Fitting a nanobody to a DUF2384 protein

The surface this nanobody covers on its target, a DUF2384 domain-containing protein from Bacillota, takes in a pair of strands, a loop near the end of the chain, and a stretch where two glutamates run into an isoleucine and a tyrosine. Every structure and binding effect here comes from computation, and none is measured.

Target: MNNEELKHKIHSMASSTLTEEIYISPVGLLMKIGVLSAKDYEDWRCGRVPYLEKVCKANLRKLSFIMKELRAYALENQLKPSWTAYNRWGVKGKKIPLRFSKSGDALIEKAYATHYVANTANNVR

Starting nanobody: QWQLVESGGGLVQAGGSLRLSCTASGFPVSTQIMGWYRQTAGNEREWVAFILPDGGPLYADSVEGRFTISRDNAKNTVYLQMNSLKPEDTAVYYCAAIRRRRGRPGFLLYWGQGTPVTVSS

Structure prediction before any mutation:
């Protein structure tokens, strides 16, 4: 899949997500486009894998492109960025943060944990 | 039937604090995205904060660092602790719940009646 095809898929899947959810997360997008399986996500959330990128079905250059295109989509659609922590599942009393990237770089870590929130919901009944 | 009731609004001087409460009935607050919006006269409602089912909070940039959203599952209540209040925070604050549509695309957004907050300079 070339970069133009991947860009189209990212924007299409982000739009699809907003028809069902009031926000988009990078982790959720990776699952929706098939880069991250539900099993590997669970293994990561339970601390069985040292960082998320290790189990993603894309190289680091592709992952960086996906993250950039998601940010571009969010800006184009006036979504509000908000960071929240991802903590290890199954640990009582203590919050153990999960690692996303191979490098552990603070900006990359923040980017993966940034959610993009729709400002207005249209389906009130 | 889902209902949301807000309380805790009022008049406060700039730099002061208020705690808003939202008690839900008809569903457990732990199972839904819960949050707060606010509205000034003549404007659309503005997203302020969400709390996700796993407890992760999300904040609009304008309130991050000053507001804290939290949840008490035993009381079926969501709170918004508002500190370092500014005149720009003056609005009617609405509790919100996001209900996923079973077997259908989209979601439903439920509101309370709102609780007014006035921050004087």
């Amino acid at each position: 899949m070339n970069n133009e095809e991947l860009k189209h898929k990212i924007h299409s899947m982000a739009s699809s997500t907003l028809t069902e959810e009031i926000y988009i997360s990078p982790v959720g997008l990776l699952m929706k486009i098939g880069v991250l399986s539900a099993k590997d996500y669970e293994d990561w959330r339970c601390g069985r894998v040292p960082y998320l990128e290790k189990v993603c079905k894309a190289n680091l250059r592709k992952l960086s492109f996906i993250m950039k295109e998601l940010r571009a989509y969010a800006l184009e659609n006036q979504l509000k960025p908000s960071w929240t922590a991802y903590n290890r599942w199954g640990v009582k009393g203590k919050k153990i943060p999960l690692r996303f990237s191979k490098s552990g770089d603070a900006l990359i870590e923040k980017a993966y944990a940034t959610h993009y929130v729709a400002n207005t919901a249209n389906n009130v009944r | 039937q889902w209902q949301l009731v807000e309380s805790g609004g009022g008049l406060v001087q700039a730099g002061g604090s208020l705690r808003l409460s939202c008690t839900a009935s008809g569903f457990p607050v732990s199972t839904q995205i819960m949050g707060w919006y606010r509205q000034t006269a003549g404007n659309e409602r503005e997203w302020v904060a969400f709390i996700l089912p796993d407890g992760g909070p999300l904040y609009a940039d304008s309130v991050e660092g000053r507001f804290t959203i939290s949840r008490d599952n035993a009381k079926n209540t969501v709170y918004l602790q508002m500190n370092s209040l500014k005149p720009e925070d003056t609005a009617v604050y609405y509790c919100a719940a996001i209900r996923r549509r079973r077997g259908r695309p989209g979601f439903l957004l439920y509101w309370g009646q709102g609780t007014p907050v006035t921050v004087s300079s």

Residues are numbered sequentially along each chain, without an antibody scheme. All mutations are in the binder, and each mutant is built on and compared with the incumbent, the best design so far.

Problem: Predicted gain, loss or no change from F107T in CDR3?

Solution: Loss. The phenylalanine lies against the target's E20, E21 and I22 and makes a backbone hydrogen bond to N123, whereas threonine keeps only the E21 contact. It is probably too short to span this patch.

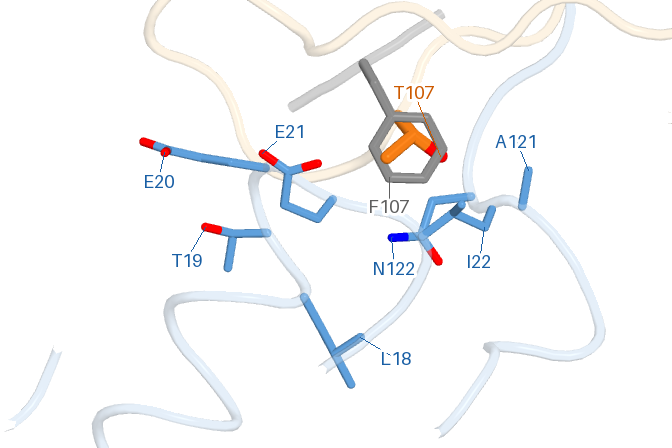
F107T beside target residues L18 to I22, A121 and N122, with the old side chain gray, the new one orange and the target blue. These views use one predicted model apiece and draw its polar contacts as dashes; the text goes by what most predictions agree on, which may be fewer bonds.

Problem: Would the CDR3 mutant L109Y be expected to bind less well than the incumbent?

Solution: Yes, far less well. Leucine nestles against the target's A121 and V124, but with tyrosine the binder cannot be placed reliably. The ring may need more room than this loop offers.

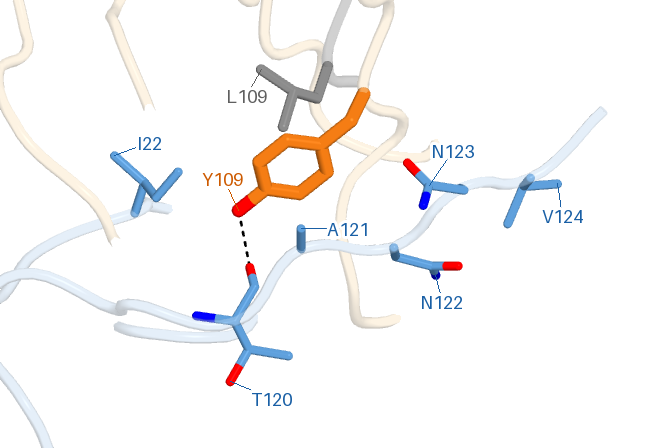
L109Y with target residues I22 and T120 to V124.

Problem: Is predicted binding diminished in the CDR2 mutant Y59G?

Solution: Yes, greatly diminished. Both residues make a backbone hydrogen bond to the target's S82, so the contacts do not explain the loss. One possibility is that glycine, being very flexible, loosens this stretch of the binder.

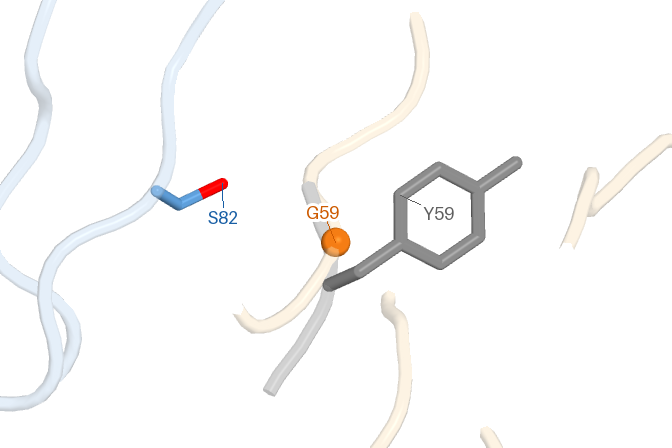
Y59G next to target residue S82.

Problem: Is L58T, in CDR2, an upgrade over the incumbent for modelled binding?

Solution: No, it's a large downgrade. Leucine covers the target's S82, T84 and H115, while threonine meets K80 instead and the binder shifts. New contacts form, including a backbone bond from binder D54 to target A85, but binder P57 loses its bond to T84 and W47 leaves V117. The smaller, more polar side chain seems unable to hold CDR2 in place.

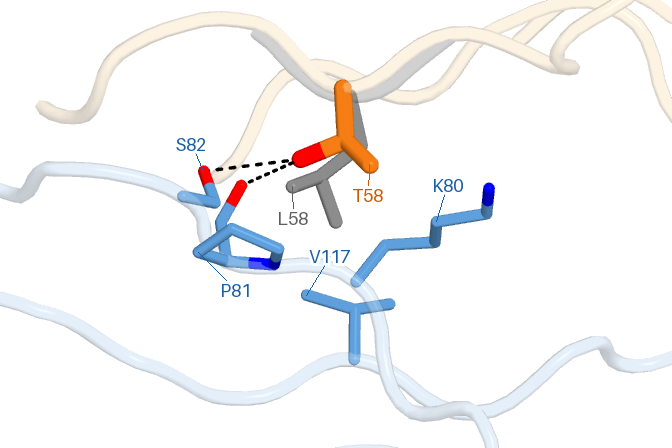
L58T near target K80, P81, S82 and V117, with the old binder overlaid on the new pose.

Problem: Should the CDR3 mutant I98L be considered a predicted downgrade from the incumbent?

Solution: Yes, a downgrade. Either isomer touches the target's I22, but with leucine the binder settles differently. Among several exchanged contacts, binder P57 loses its bond to target T84, and L58 trades S82 for Y23. Moving a branch point appears enough to disturb another loop.

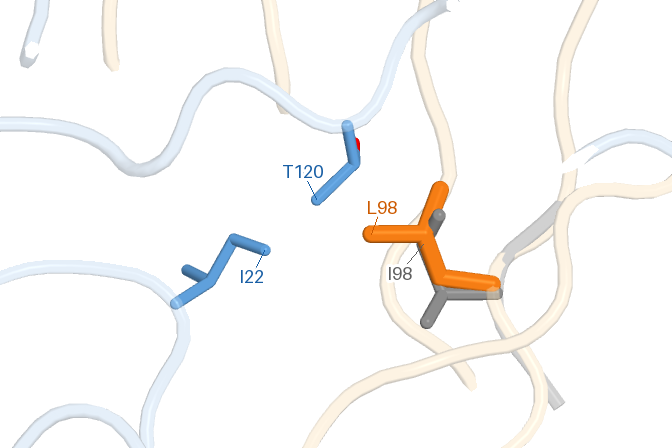
I98L near target I22 and T120, with the old binder overlaid on the new pose.

Problem: Does pairing Y59R in CDR2 with P105Q in CDR3 undermine the incumbent's predicted binding?

Solution: No, it keeps pace, though the pair is not adopted. Arginine preserves the backbone bond to the target's S82, and position 105 only grazes T19 before and after. Tyrosine itself thus seems dispensable at 59, at least in this pairing.

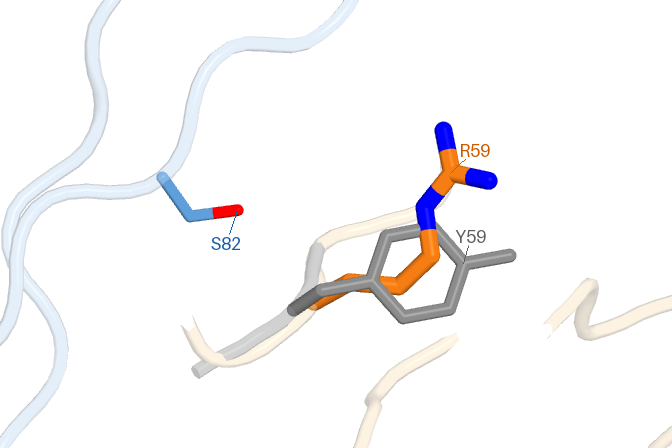
Y59R next to target residue S82.

Problem: Gain, loss or no change in computed binding from I33T in CDR1?

Solution: Gain, and the mutant becomes the incumbent. Isoleucine rests on the target's Y23, which threonine scarcely reaches. A lighter contact does not by itself explain the gain, though a smaller residue may let its neighbours settle better.

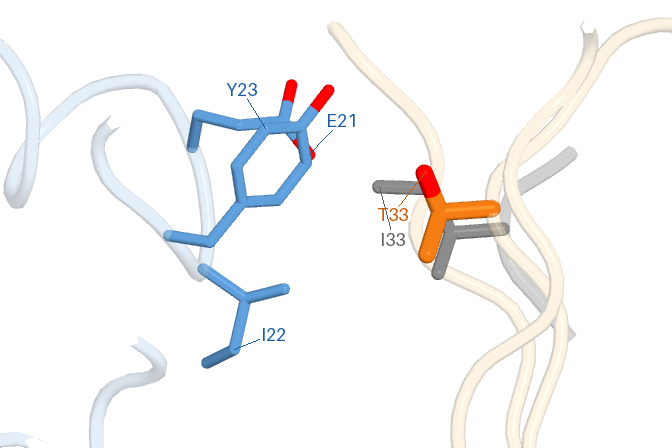
I33T with target residues E21, I22 and Y23.

Problem: Would a mutant with R100K and L109V, both in CDR3, be expected to bind less well than the incumbent?

Solution: No, it is predicted to bind better, and both mutations carry forward. Lysine retains arginine's packing and salt bridge with the target's E21. L109, which in this incumbent only brushes target T120, gives way to a valine that sits against V124. That hydrophobic contact may help, but neither mutation can be credited separately.

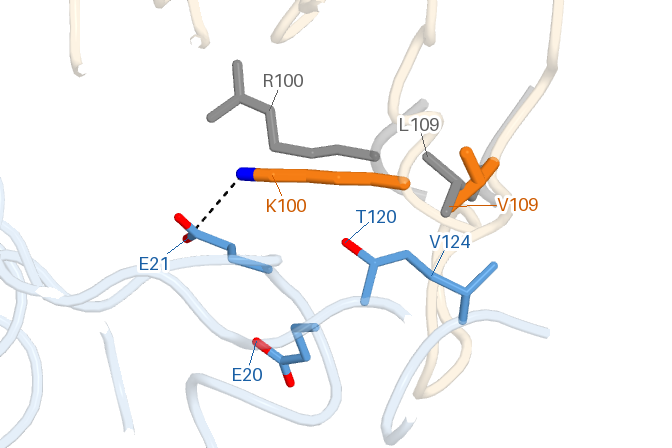
R100K and L109V with target residues E20, E21, T120 and V124.

Problem: Is modelled binding diminished by Y59Q in CDR2 together with G106H in CDR3?

Solution: Yes, diminished. Glutamine keeps the backbone bond to the target's S82. Histidine leans on target T19 and E20 but forfeits glycine's backbone-to-backbone hydrogen bond with T19. That bond may need a conformation that glycine adopts easily, although Y59Q could share the blame.

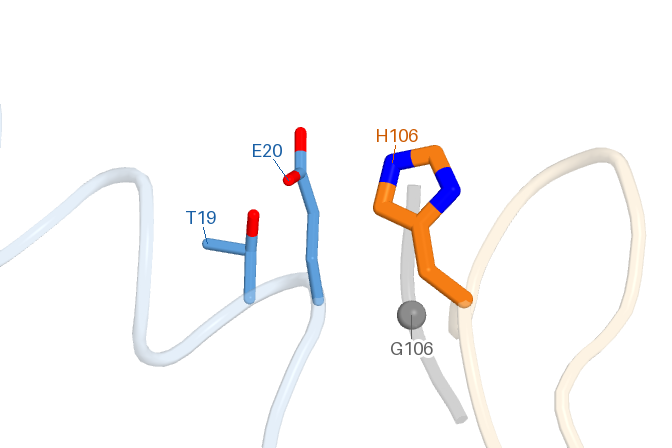
G106H beside target residues T19 and E20.

Problem: Is L58I a predicted upgrade over the incumbent?

Solution: No, it's a steep downgrade. Leucine's fit against the target's S82, T84 and H115 is replaced by a complex too uncertain to interpret. Isoleucine is just as large but, like threonine, branches next to the backbone, which suggests that shape matters here.

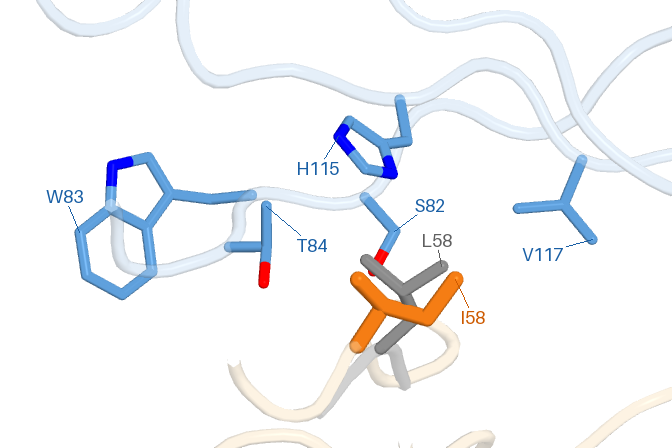
L58I with target residues S82, W83, T84, H115 and V117.

Problem: We would like to know whether V109W should count as a downgrade in predicted binding.

Solution: Yes, a large one. Tryptophan contacts the target's T120 in place of V124, and the binder moves. In CDR2, D54 loses a salt bridge with target R45, P57 its bond to T84, and L58 its contact with S82. As with tyrosine at 109, bulk is the likely trouble.

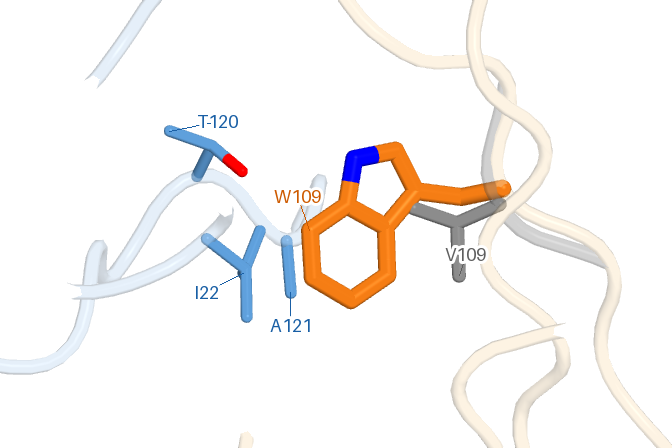
V109W near target I22, T120 and A121, with the old binder overlaid on the new pose.

Problem: Do L52I and L58Y, both in CDR2, undermine what the incumbent is predicted to do well?

Solution: Yes, severely. The incumbent sets L52 against the target's Y23 and L58 against S82, T84 and H115, while the mutant yields no dependable arrangement. This fits the sensitivity of position 58, but the share due to L52I is unknown.

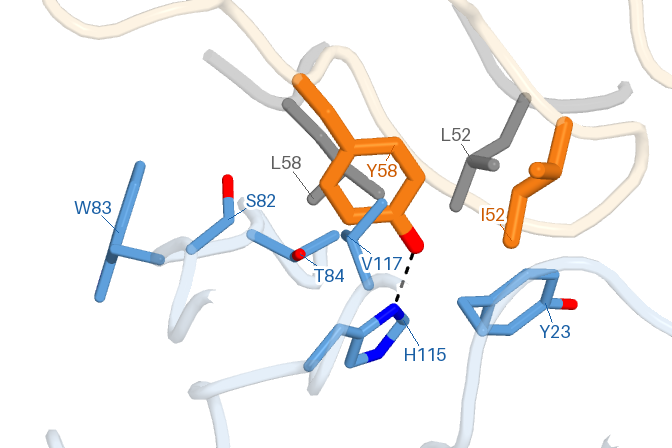
L52I and L58Y with target residues Y23, S82 to T84, H115 and V117.

Problem: Predicted gain, loss or no change from L52R plus D54A in CDR2?

Solution: A heavy loss, with no trustworthy model of the complex. The mutations remove both the leucine on the target's Y23 and the aspartate paired with R45. Added positive charge near that arginine could also be unfavorable, but these effects cannot be separated.

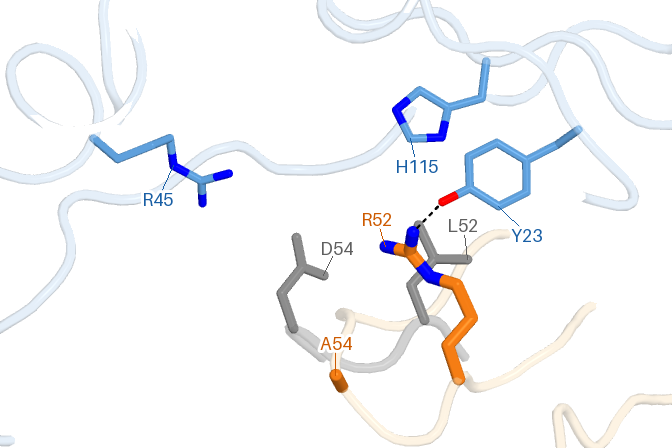
L52R and D54A with target residues Y23, R45 and H115.

Problem: Would the CDR2 mutant P57S be expected to bind less well than the incumbent?

Solution: No, about as well, and proline stays. The hydrogen bond to the target's T84 comes from the binder's backbone and survives with serine, so the proline ring seems to add little.

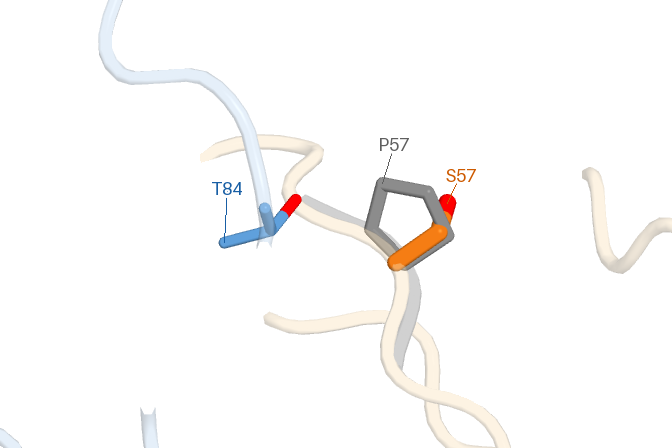
P57S next to target residue T84.

Problem: Is computed binding diminished in the V109S mutant?

Solution: Yes, diminished. Serine swaps valine's contact with the target's V124 for hydrogen bonds to T120 and its backbone. The binder shifts, picking up contacts that include a bond from its D61 to target W83, yet losing the same three CDR2 interactions as with tryptophan. The new bonds apparently fail to repay that cost.

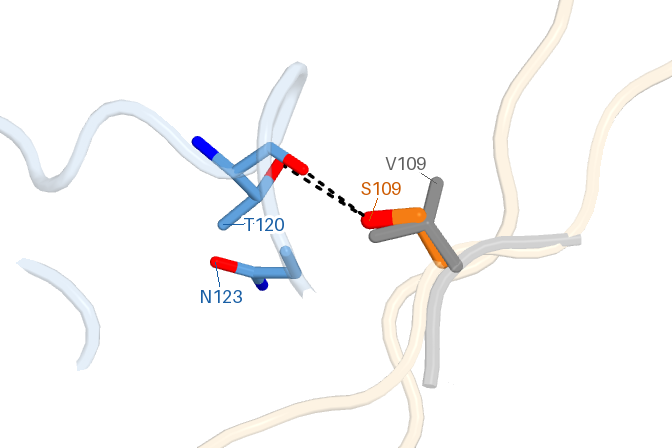
V109S near target T120 and N123, with the old binder overlaid on the new pose.

Problem: Is F107R an upgrade over the incumbent for predicted binding?

Solution: Yes, it's an upgrade, and it is kept. Phenylalanine here touches the target's E20, E21, I22 and V124. Arginine still lies along E20 and V124, and it hydrogen bonds to the backbones of L18, E21 and N122 and to the N122 side chain. Its own backbone pairs with that of V124, while binder L108 and V109 gain contacts with N122 and N123 between them. Its long stem and donor-rich tip seem to tie two target segments together, with no salt bridge seen despite the nearby glutamates.

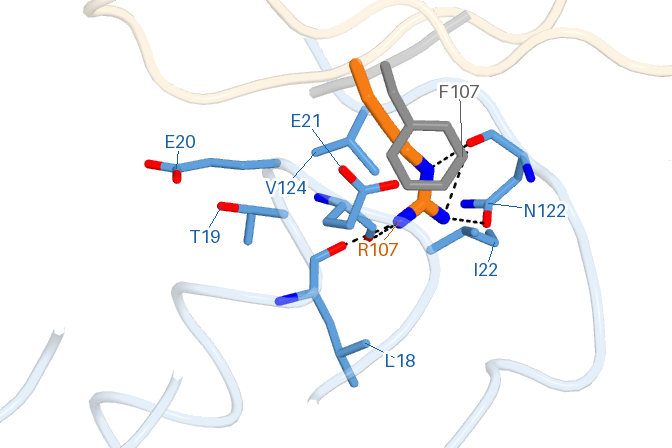
F107R with target residues L18 to I22, N122 and V124.

The best design in the series carries I33T, R100K, F107R and L109V. It is predicted to bind far better than the start, and its interface is modelled with confidence.

Final nanobody: QWQLVESGGGLVQAGGSLRLSCTASGFPVSTQTMGWYRQTAGNEREWVAFILPDGGPLYADSVEGRFTISRDNAKNTVYLQMNSLKPEDTAVYYCAAIRKRRGRPGRLVYWGQGTPVTVSS

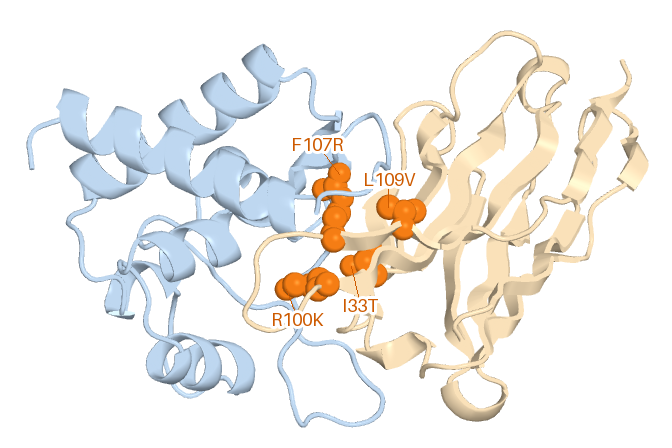
The whole final complex, with the target pale blue, the binder pale orange and the side chains that differ from the start as orange spheres.

Along the target's strands, the predictions favor leucine at binder position 58, flanked by backbone hydrogen bonds from 57 and 59, where side chains have some latitude. Binder W47, F50, L52 and I98 supply hydrophobic cover for the target's I22, Y23 and V117, with threonine preferred to isoleucine at 33. An acidic residue at 54 faces target R45, and a basic one at 100 faces E21.

In CDR3, the predictions favor arginine at 107 to reach the target's backbone, a compact hydrophobic residue such as valine at 109, and probably glycine at 106. They disfavor threonine or isoleucine at 58, glycine at 59, leucine at 98, threonine at 107, large aromatics or serine at 109, and the pairing of L52R with D54A.